The target is the small ribosomal subunit protein bS20 from the PVC group.

Target sequence: MPNLKGAKKRMRSSLRKREQNKGVSSKVKTLRREAMETLESGTDEKRDEVYRAYCSALDRAAKKGVIKKNTASRRKRRMAERIRRVGA

Starting nanobody (VHH), numbered sequentially along the chain: QVQLQESGGGLVQPGGSLRLSCAASGSISSRYYLGWYRQAPGKQREQVATITGGGKTNYADSVKGRFTISRDNAKNTVYLQMNSLKPEDTAVYYCNALRFGYDDSDDESWGQGTQVTVSS

This is the structural model for those sequences.
Amino acid sequence: MPNLKGAKKRMRSSLRKREQNKGVSSKVKTLRREAMETLESGTDEKRDEVYRAYCSALDRAAKKGVIKKNTASRRKRRMAERIRRVGA
Amino acid sequence: QVQLQESGGGLVQPGGSLRLSCAASGSISSRYYLGWYRQAPGKQREQVATITGGGKTNYADSVKGRFTISRDNAKNTVYLQMNSLKPEDTAVYYCNALRFGYDDSDDESWGQGTQVTVSS
């Protein structure tokens, strides 16, 4: 019966970390979809708002190691290029 | 990747009208950003009009109020209605279709162009 508390604590901590990383990845995917939607039908103001949220989610994902920093930078640059193309 | 074919160009007098059509070989869903561009001899290609999947339009200042872009997704076609044509509108007109990819790949297609000549 020793270690039951320790095993239960480690199980809860592992589940919480897994859920946090899933949430970070899910938020990135959601904001990417929203950013893509604003390219198709958004106003310039909405497009800027969603872009900033997307960049913040990418930076958070990179900080947590869910994606590489170079991946986050490339995706921000690519979305900015798409926004510029639509505004032109 | 869709293939694009323009039609409707020709010779027209100043003040006249033309309607350009661009037929796509595949579905141009709401994910496609569509546009018309033009290039006159000795000049760089310039954007004339664009339309988003949601129907938001943008026009070059030189054509505002005279040109109208529209899309018919069911017919896989984009149009450019050109009214009050001027000699300065003389150019080859190109249709463009751009679909943004979720995995950092974009898909862009150009038509071969249709000549518009505005002259007496």

All structures, and all judgments of whether binding rises, falls or holds, are computed rather than measured.

## Round 1: N96H

With N96H, the binder is expected to bind about as tightly as the starting design. The mutation exchanges an amide for an imidazole ring in CDR3. Neither version can be placed reliably on the target, so no contacts can be compared, and the starting design remains the parent.

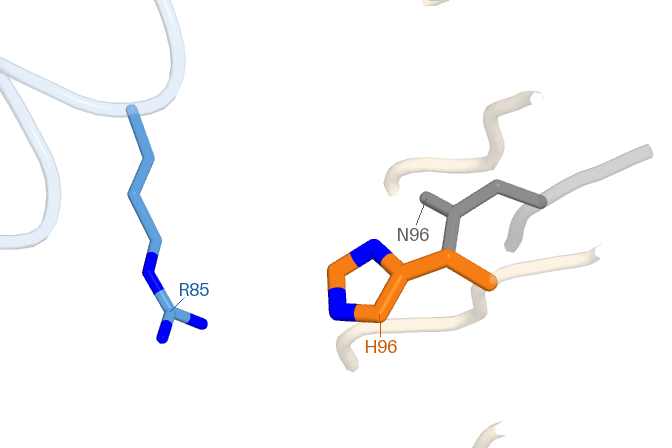
N96H near target Arg85, with the old side chain in gray, the new one in orange and the target in blue. The close-ups each come from a single predicted structure, whose polar contacts are dashed; the text goes by what most predictions agree on, which may be fewer bonds.

## Round 2: L98P

With L98P, affinity for the target is predicted to decrease. The binding geometry is uncertain before and after, so contacts offer no explanation. Proline restricts the backbone and removes an amide hydrogen, which may disturb the base of CDR3. The binder keeps Leu98.

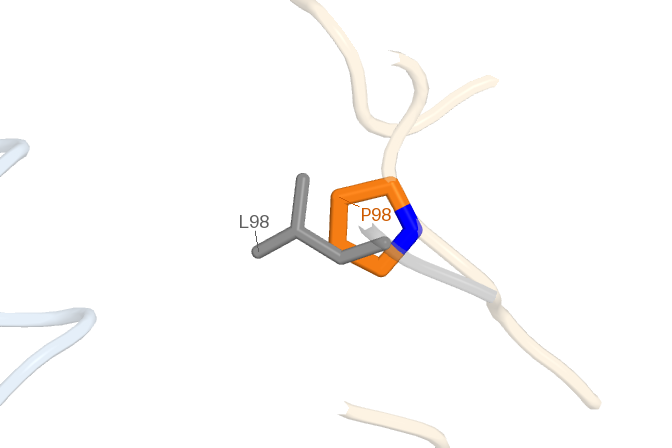
L98P, with the old binder laid onto the new pose and no target residue close enough to draw.

## Round 3: N58T

The N58T mutant is predicted to bind the target much as the parent does. One small polar side chain replaces another in CDR2, and the binder still lacks a well-defined position on the target. The mutation is dropped.

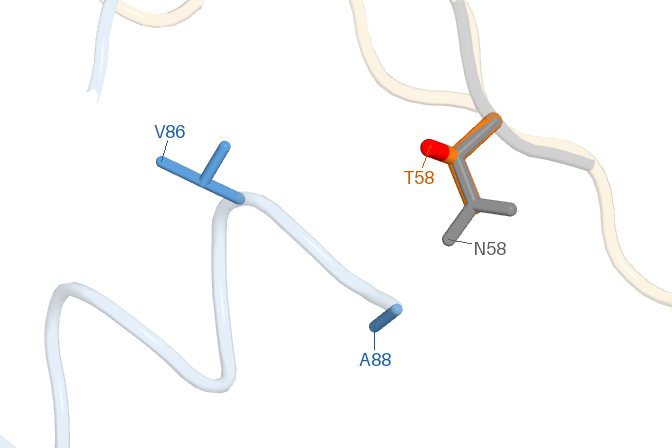
N58T near target Val86 and Ala88, with the old binder laid onto the new pose.

## Round 4: G53Q

Predicted affinity for the G53Q variant stays about the same. Whereas the parent has no dependable placement, the new Gln53 in CDR2 rests against target Glu40 and hydrogen-bonds to it through the binder's backbone. These contacts bring no clear advantage, and Gly53 stays.

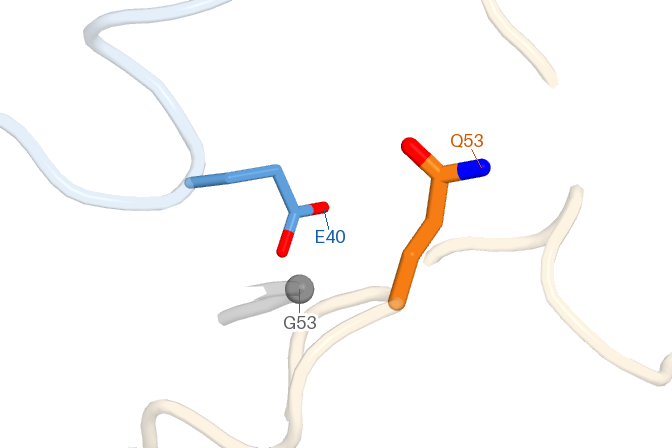
G53Q beside target Glu40.

## Round 5: G54Q

For G54Q, modelled binding stays roughly where it was. Adding a polar side chain at this CDR2 position leaves the complex as poorly defined as before, with no contacts to interpret. The starting design is still the parent.

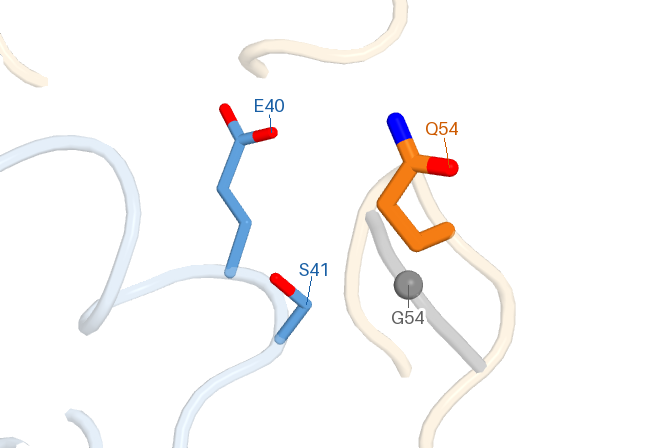
G54Q near target Glu40 and Ser41.

## Round 6: K56Q

Here K56Q raises predicted binding by a wide margin. The parent's placement is uncertain, but the mutant adopts a defined pose. Gln56 in CDR2 lies against target Ser41 and hydrogen-bonds to the backbone of target Gly42 and to target Arg47.

A neutral amide can both donate and accept hydrogen bonds, which plausibly suits a site where exposed loop backbone adjoins an arginine. The lysine side chain can only donate, and it brings positive charge toward target Arg47. The K56Q variant becomes the parent.

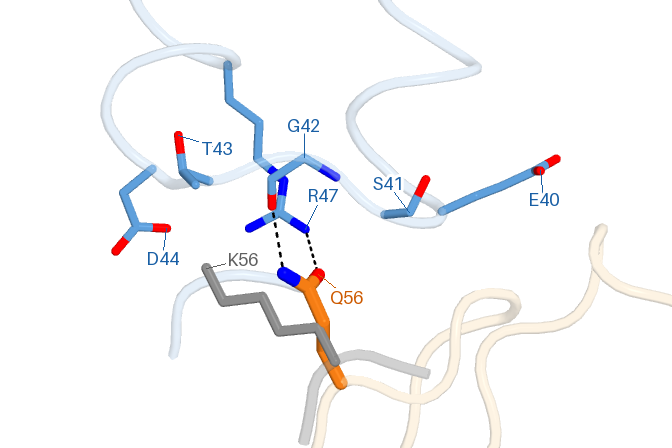
K56Q among target Glu40, Ser41, Gly42, Thr43, Asp44 and Arg47.

## Round 7: T52S

With T52S, the binder is expected to bind far less tightly. Both threonine and serine at this CDR2 position touch target Glu40 and hydrogen-bond to its backbone, so the contacts do not explain the loss. Threonine's extra methyl group may help orient the hydroxyl or support the loop. Thr52 is retained.

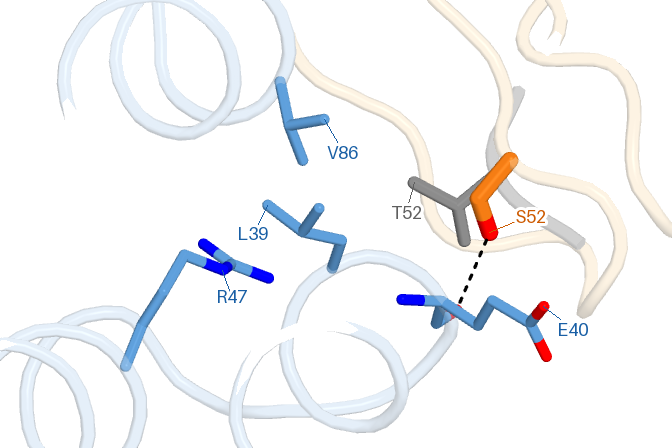
T52S with target Leu39, Glu40, Arg47 and Val86.

## Round 8: Y33W

After Y33W, affinity for the target is predicted to decrease sharply. In the parent, Tyr33 of CDR1 sits against target Arg85 and Val86 and hydrogen-bonds to the Arg85 backbone. The tryptophan variant no longer docks convincingly, suggesting that the indole is too bulky for this space. The mutation is discarded.

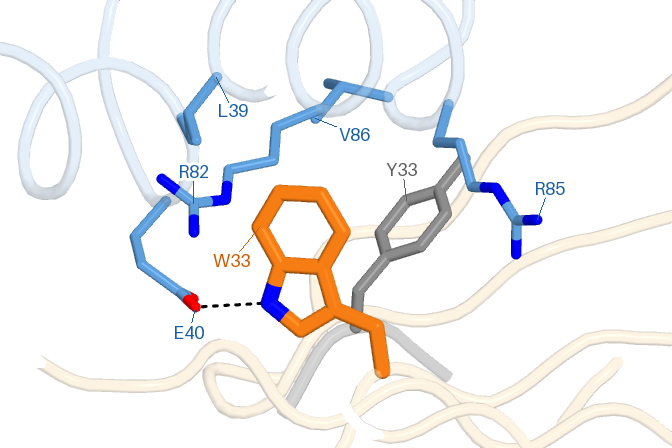
Y33W with target Leu39, Glu40, Arg82, Arg85 and Val86.

## Round 9: I28F+Y33F+Y102F+S105A

The I28F+Y33F+Y102F+S105A mutant is predicted to bind more avidly than the parent. In CDR1, position 28 has no consistent target contact with either residue. Binder Phe33 still rests on target Arg85 and Val86, although the tyrosine's hydrogen bond is gone.

In CDR3, Tyr102 lies against target Arg33 and Met36, with its backbone hydrogen-bonded to target Arg32. Phe102 lacks that bond and lies against Arg32 and Met36. Binder Ser105 grazes target Arg78 and Arg82, and Ala105 only Arg78. Nearby, binder Asp103 gains a salt bridge with target Arg32, while binder Asp104 loses those with target Arg74 and Arg75.

Both tyrosine hydroxyls appear dispensable in this combination, but the gain cannot be assigned to any one mutation. All four pass into the new parent.

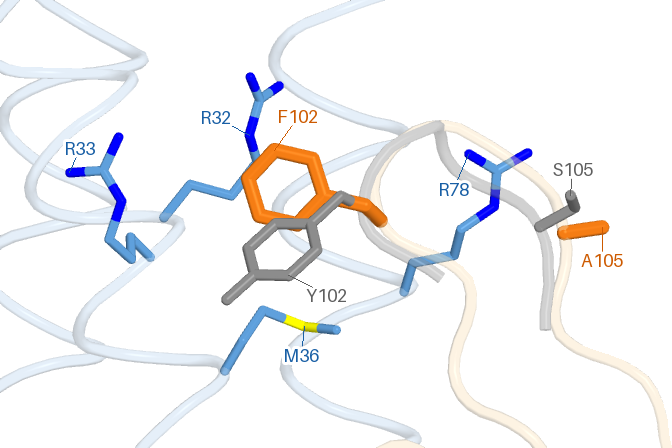
Y102F+S105A with target Arg32, Arg33, Met36 and Arg78.

## Round 10: G55K

Predicted affinity for the G55K variant is essentially unchanged. This CDR2 position makes only glancing contact with target Glu40, whether glycine or lysine. The added charge forms no salt bridge, which may be why it matters so little. Gly55 stays.

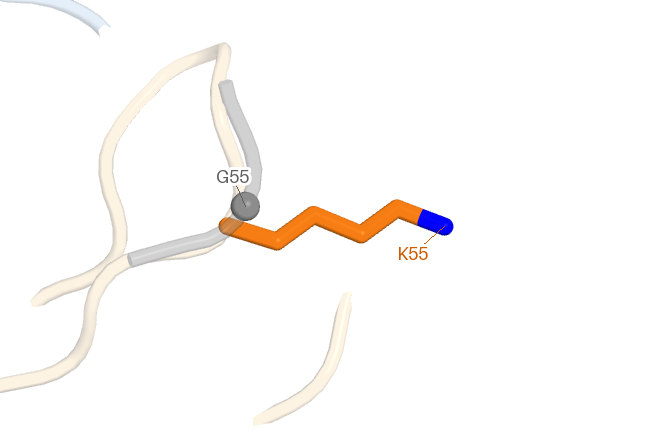
G55K, with no target residue near enough to be drawn.

## Round 11: G54N+D103Q+A105W+D106E

For G54N+D103Q+A105W+D106E, modelled binding gets much worse. In the parent, Gly54 shares a backbone-to-backbone hydrogen bond with target Glu40. In CDR3, Asp103 forms salt bridges with target Arg32 and Arg75, Ala105 brushes target Arg78, and Asp106 lies against target Arg82 in another salt bridge.

The mutant has no trustworthy pose. Removing a negative charge, lengthening an acidic side chain or adding bulk could each upset the fit to this basic surface, and replacing glycine could strain CDR2. These effects cannot be separated, and none of the mutations is kept.

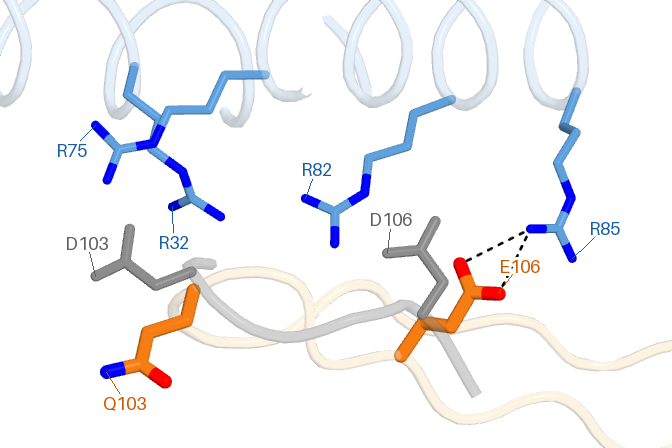
D103Q+D106E with target Arg32, Arg75, Arg82 and Arg85.

## Round 12: G53Q

Here G53Q, applied to the current parent, greatly lowers predicted binding. Both Gly53 and Gln53 only skim target Glu40, but the neighbouring binder Gly54 loses its backbone hydrogen bond with that residue. Binder Asn58 gains a contact with target Ala88.

The same mutation is neutral in round 4, where the parent has no settled pose to disturb. A reasonable inference is that a side chain here becomes costly once CDR2 fits closely against the target. Gly53 is retained.

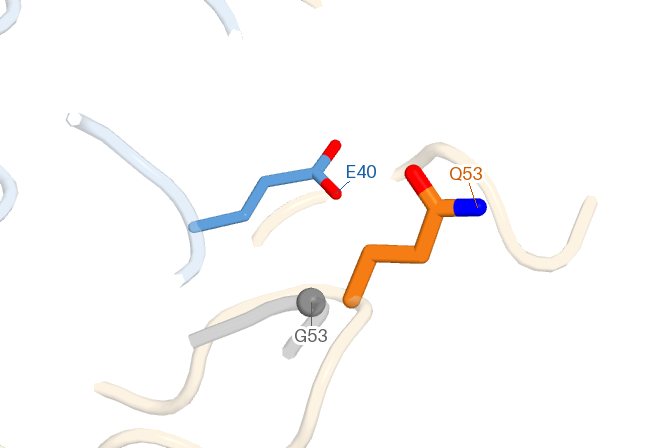
G53Q next to target Glu40.

## Round 13: Q56K

With the reversion Q56K, the binder is expected to bind much less tightly. Lys56 forms a salt bridge with target Asp44, but it sits near the like charge of target Arg47 and gives up glutamine's interactions with target Ser41, Gly42 and Arg47. The backbone bond between binder Gly54 and target Glu40 also disappears, and binder Phe102 trades its packing against target Arg32 for a backbone hydrogen bond.

Together with round 6, this suggests that the salt bridge is a poor substitute for the amide's hydrogen bonds. Gln56 stays.

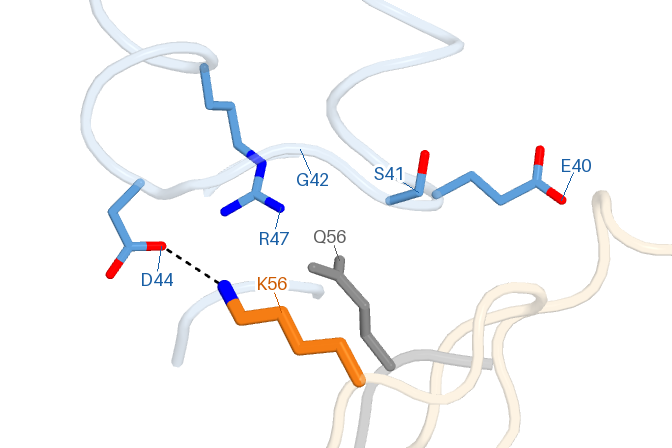
Q56K among target Glu40, Ser41, Gly42, Asp44 and Arg47.

## Round 14: N58R

With N58R, affinity for the target is predicted to increase. Asn58 in CDR2 hardly reaches target Val86. Arg58 forms a salt bridge with target Asp44, hydrogen-bonds to the backbones of target Val86 and Gly87, and lies against Gly87. Binder Gln56 also gains a hydrogen bond to the backbone of target Ser41.

Arginine's length and multiple donors probably let it span groups that asparagine, or the threonine of round 3, cannot. This apparently outweighs the nearby positive charge of target Arg47. N58R is carried forward.

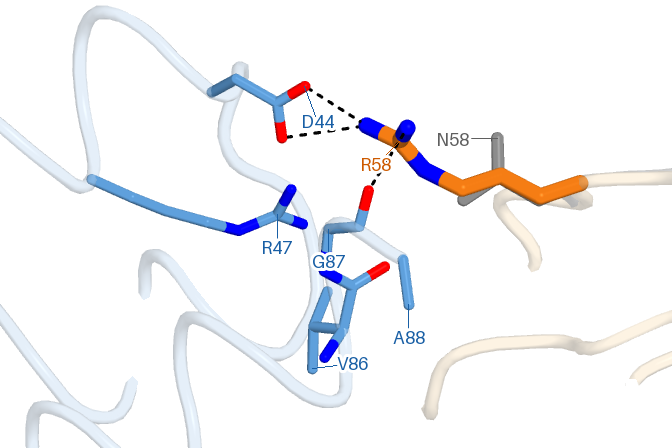
N58R with target Asp44, Arg47, Val86, Gly87 and Ala88.

## Round 15: G101R

The G101R mutant is expected to bind more avidly than the parent. This CDR3 position hydrogen-bonds through its backbone to target Arg82 in both designs, so its own contacts do not account for the gain.

Elsewhere, binder Arg31 now rests on target Met36, and binder Phe102 extends its packing to target Lys29 and Arg33. Binder Asp103 loses its salt bridge with target Arg32, and binder Asp106 loses its packing against target Arg82 while keeping the salt bridge. Replacing a flexible glycine may favor a loop shape that packs better overall. This variant becomes the parent.

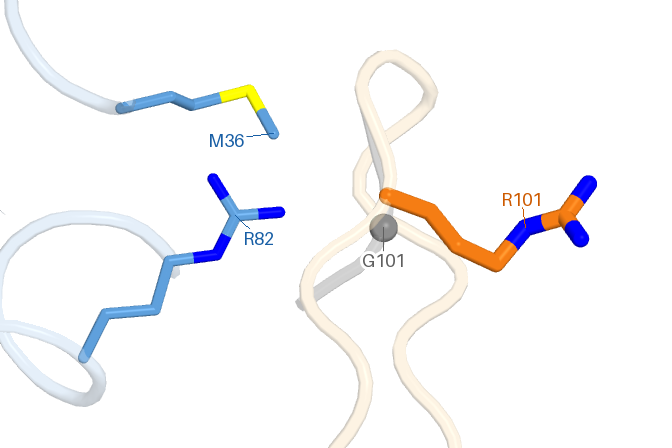
G101R with target Met36 and Arg82.

## Round 16: S30L+R58T+F102I+D106E

Predicted affinity for the S30L+R58T+F102I+D106E variant goes down steeply. In CDR1, Leu30 cannot make the hydrogen bond that Ser30 gives target Glu40. Binder Thr58 touches target Gly87 and Ala88 but lacks arginine's bonds to target Asp44 and Val86. Binder Ile102 keeps contact with target Arg32 and Arg33 but loses Lys29 and Met36. The salt bridge from binder position 106 moves from target Arg82 to Arg85.

The changes spread further. Binder Arg31 shifts from target Met36 to Glu40, and binder Gly53 and Gln56 gain hydrogen bonds to target Glu40 and Asp44, respectively. Framework residues Tyr37 and Gln47 lose theirs to target Arg85 and Ala88. No single mutation can be blamed, and the parent is retained.

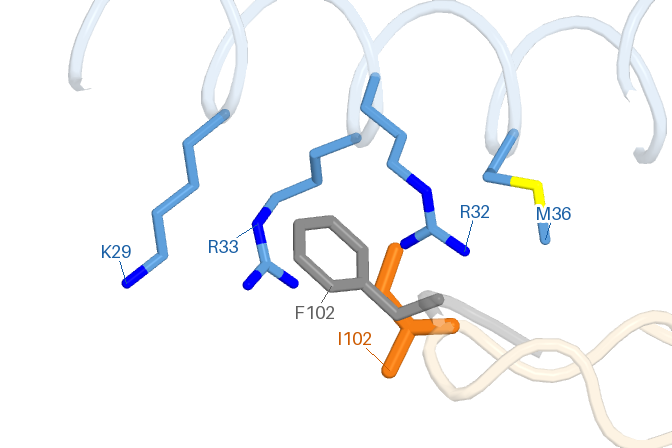
F102I with target Lys29, Arg32, Arg33 and Met36.

## Final design and target preferences

The best design is that of round 15, which carries I28F+Y33F+K56Q+N58R+G101R+Y102F+S105A. It has a confidently modelled interface and is predicted to bind far better than the starting nanobody.

Final sequence: QVQLQESGGGLVQPGGSLRLSCAASGSFSSRYFLGWYRQAPGKQREQVATITGGGQTRYADSVKGRFTISRDNAKNTVYLQMNSLKPEDTAVYYCNALRFRFDDADDESWGQGTQVTVSS

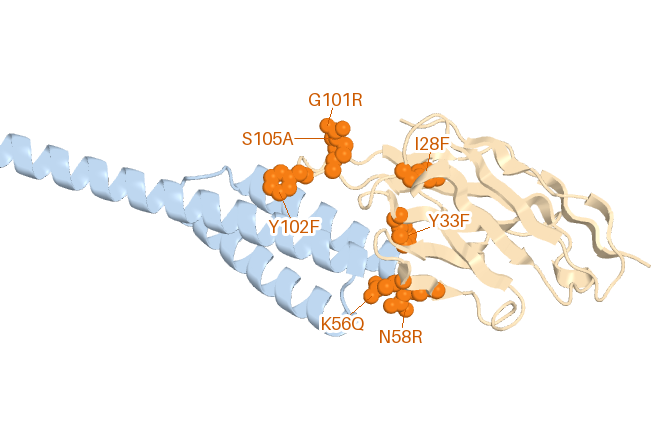
The final complex, with the target in pale blue, the binder in pale orange and side chains that differ from the start as orange spheres.

The predictions favor a closely fitted, polar CDR2 against the target stretch from Glu40 to Arg47. The clearest preferences are a neutral amide at binder position 56, a long, positively charged arginine at 58, threonine at 52 and glycine at 53. Binder Ser30 and the Gly54 backbone add hydrogen bonds to target Glu40.

Along the target's arginine-rich helices, the favored design combines aromatic packing with negative charge. Binder Phe33 covers target Arg85 and Val86, Phe100 meets target Leu39, Arg82 and Val86, and Phe102 spans target Lys29 to Met36. Binder Asp104, Asp106 and Glu108 supply salt bridges to the target patch of Arg75, Arg82 and Arg85, although their individual contributions are untested. Arginine is preferred to glycine at binder position 101, probably for an indirect reason.

The predictions argue against lysine at binder position 56, serine at 52, tryptophan at 33, proline at 98 and, once CDR2 is seated, glutamine at 53. They also disfavor both tested combinations that replace Asp106 together with another salt-bridging binder residue, Asp103 or Arg58.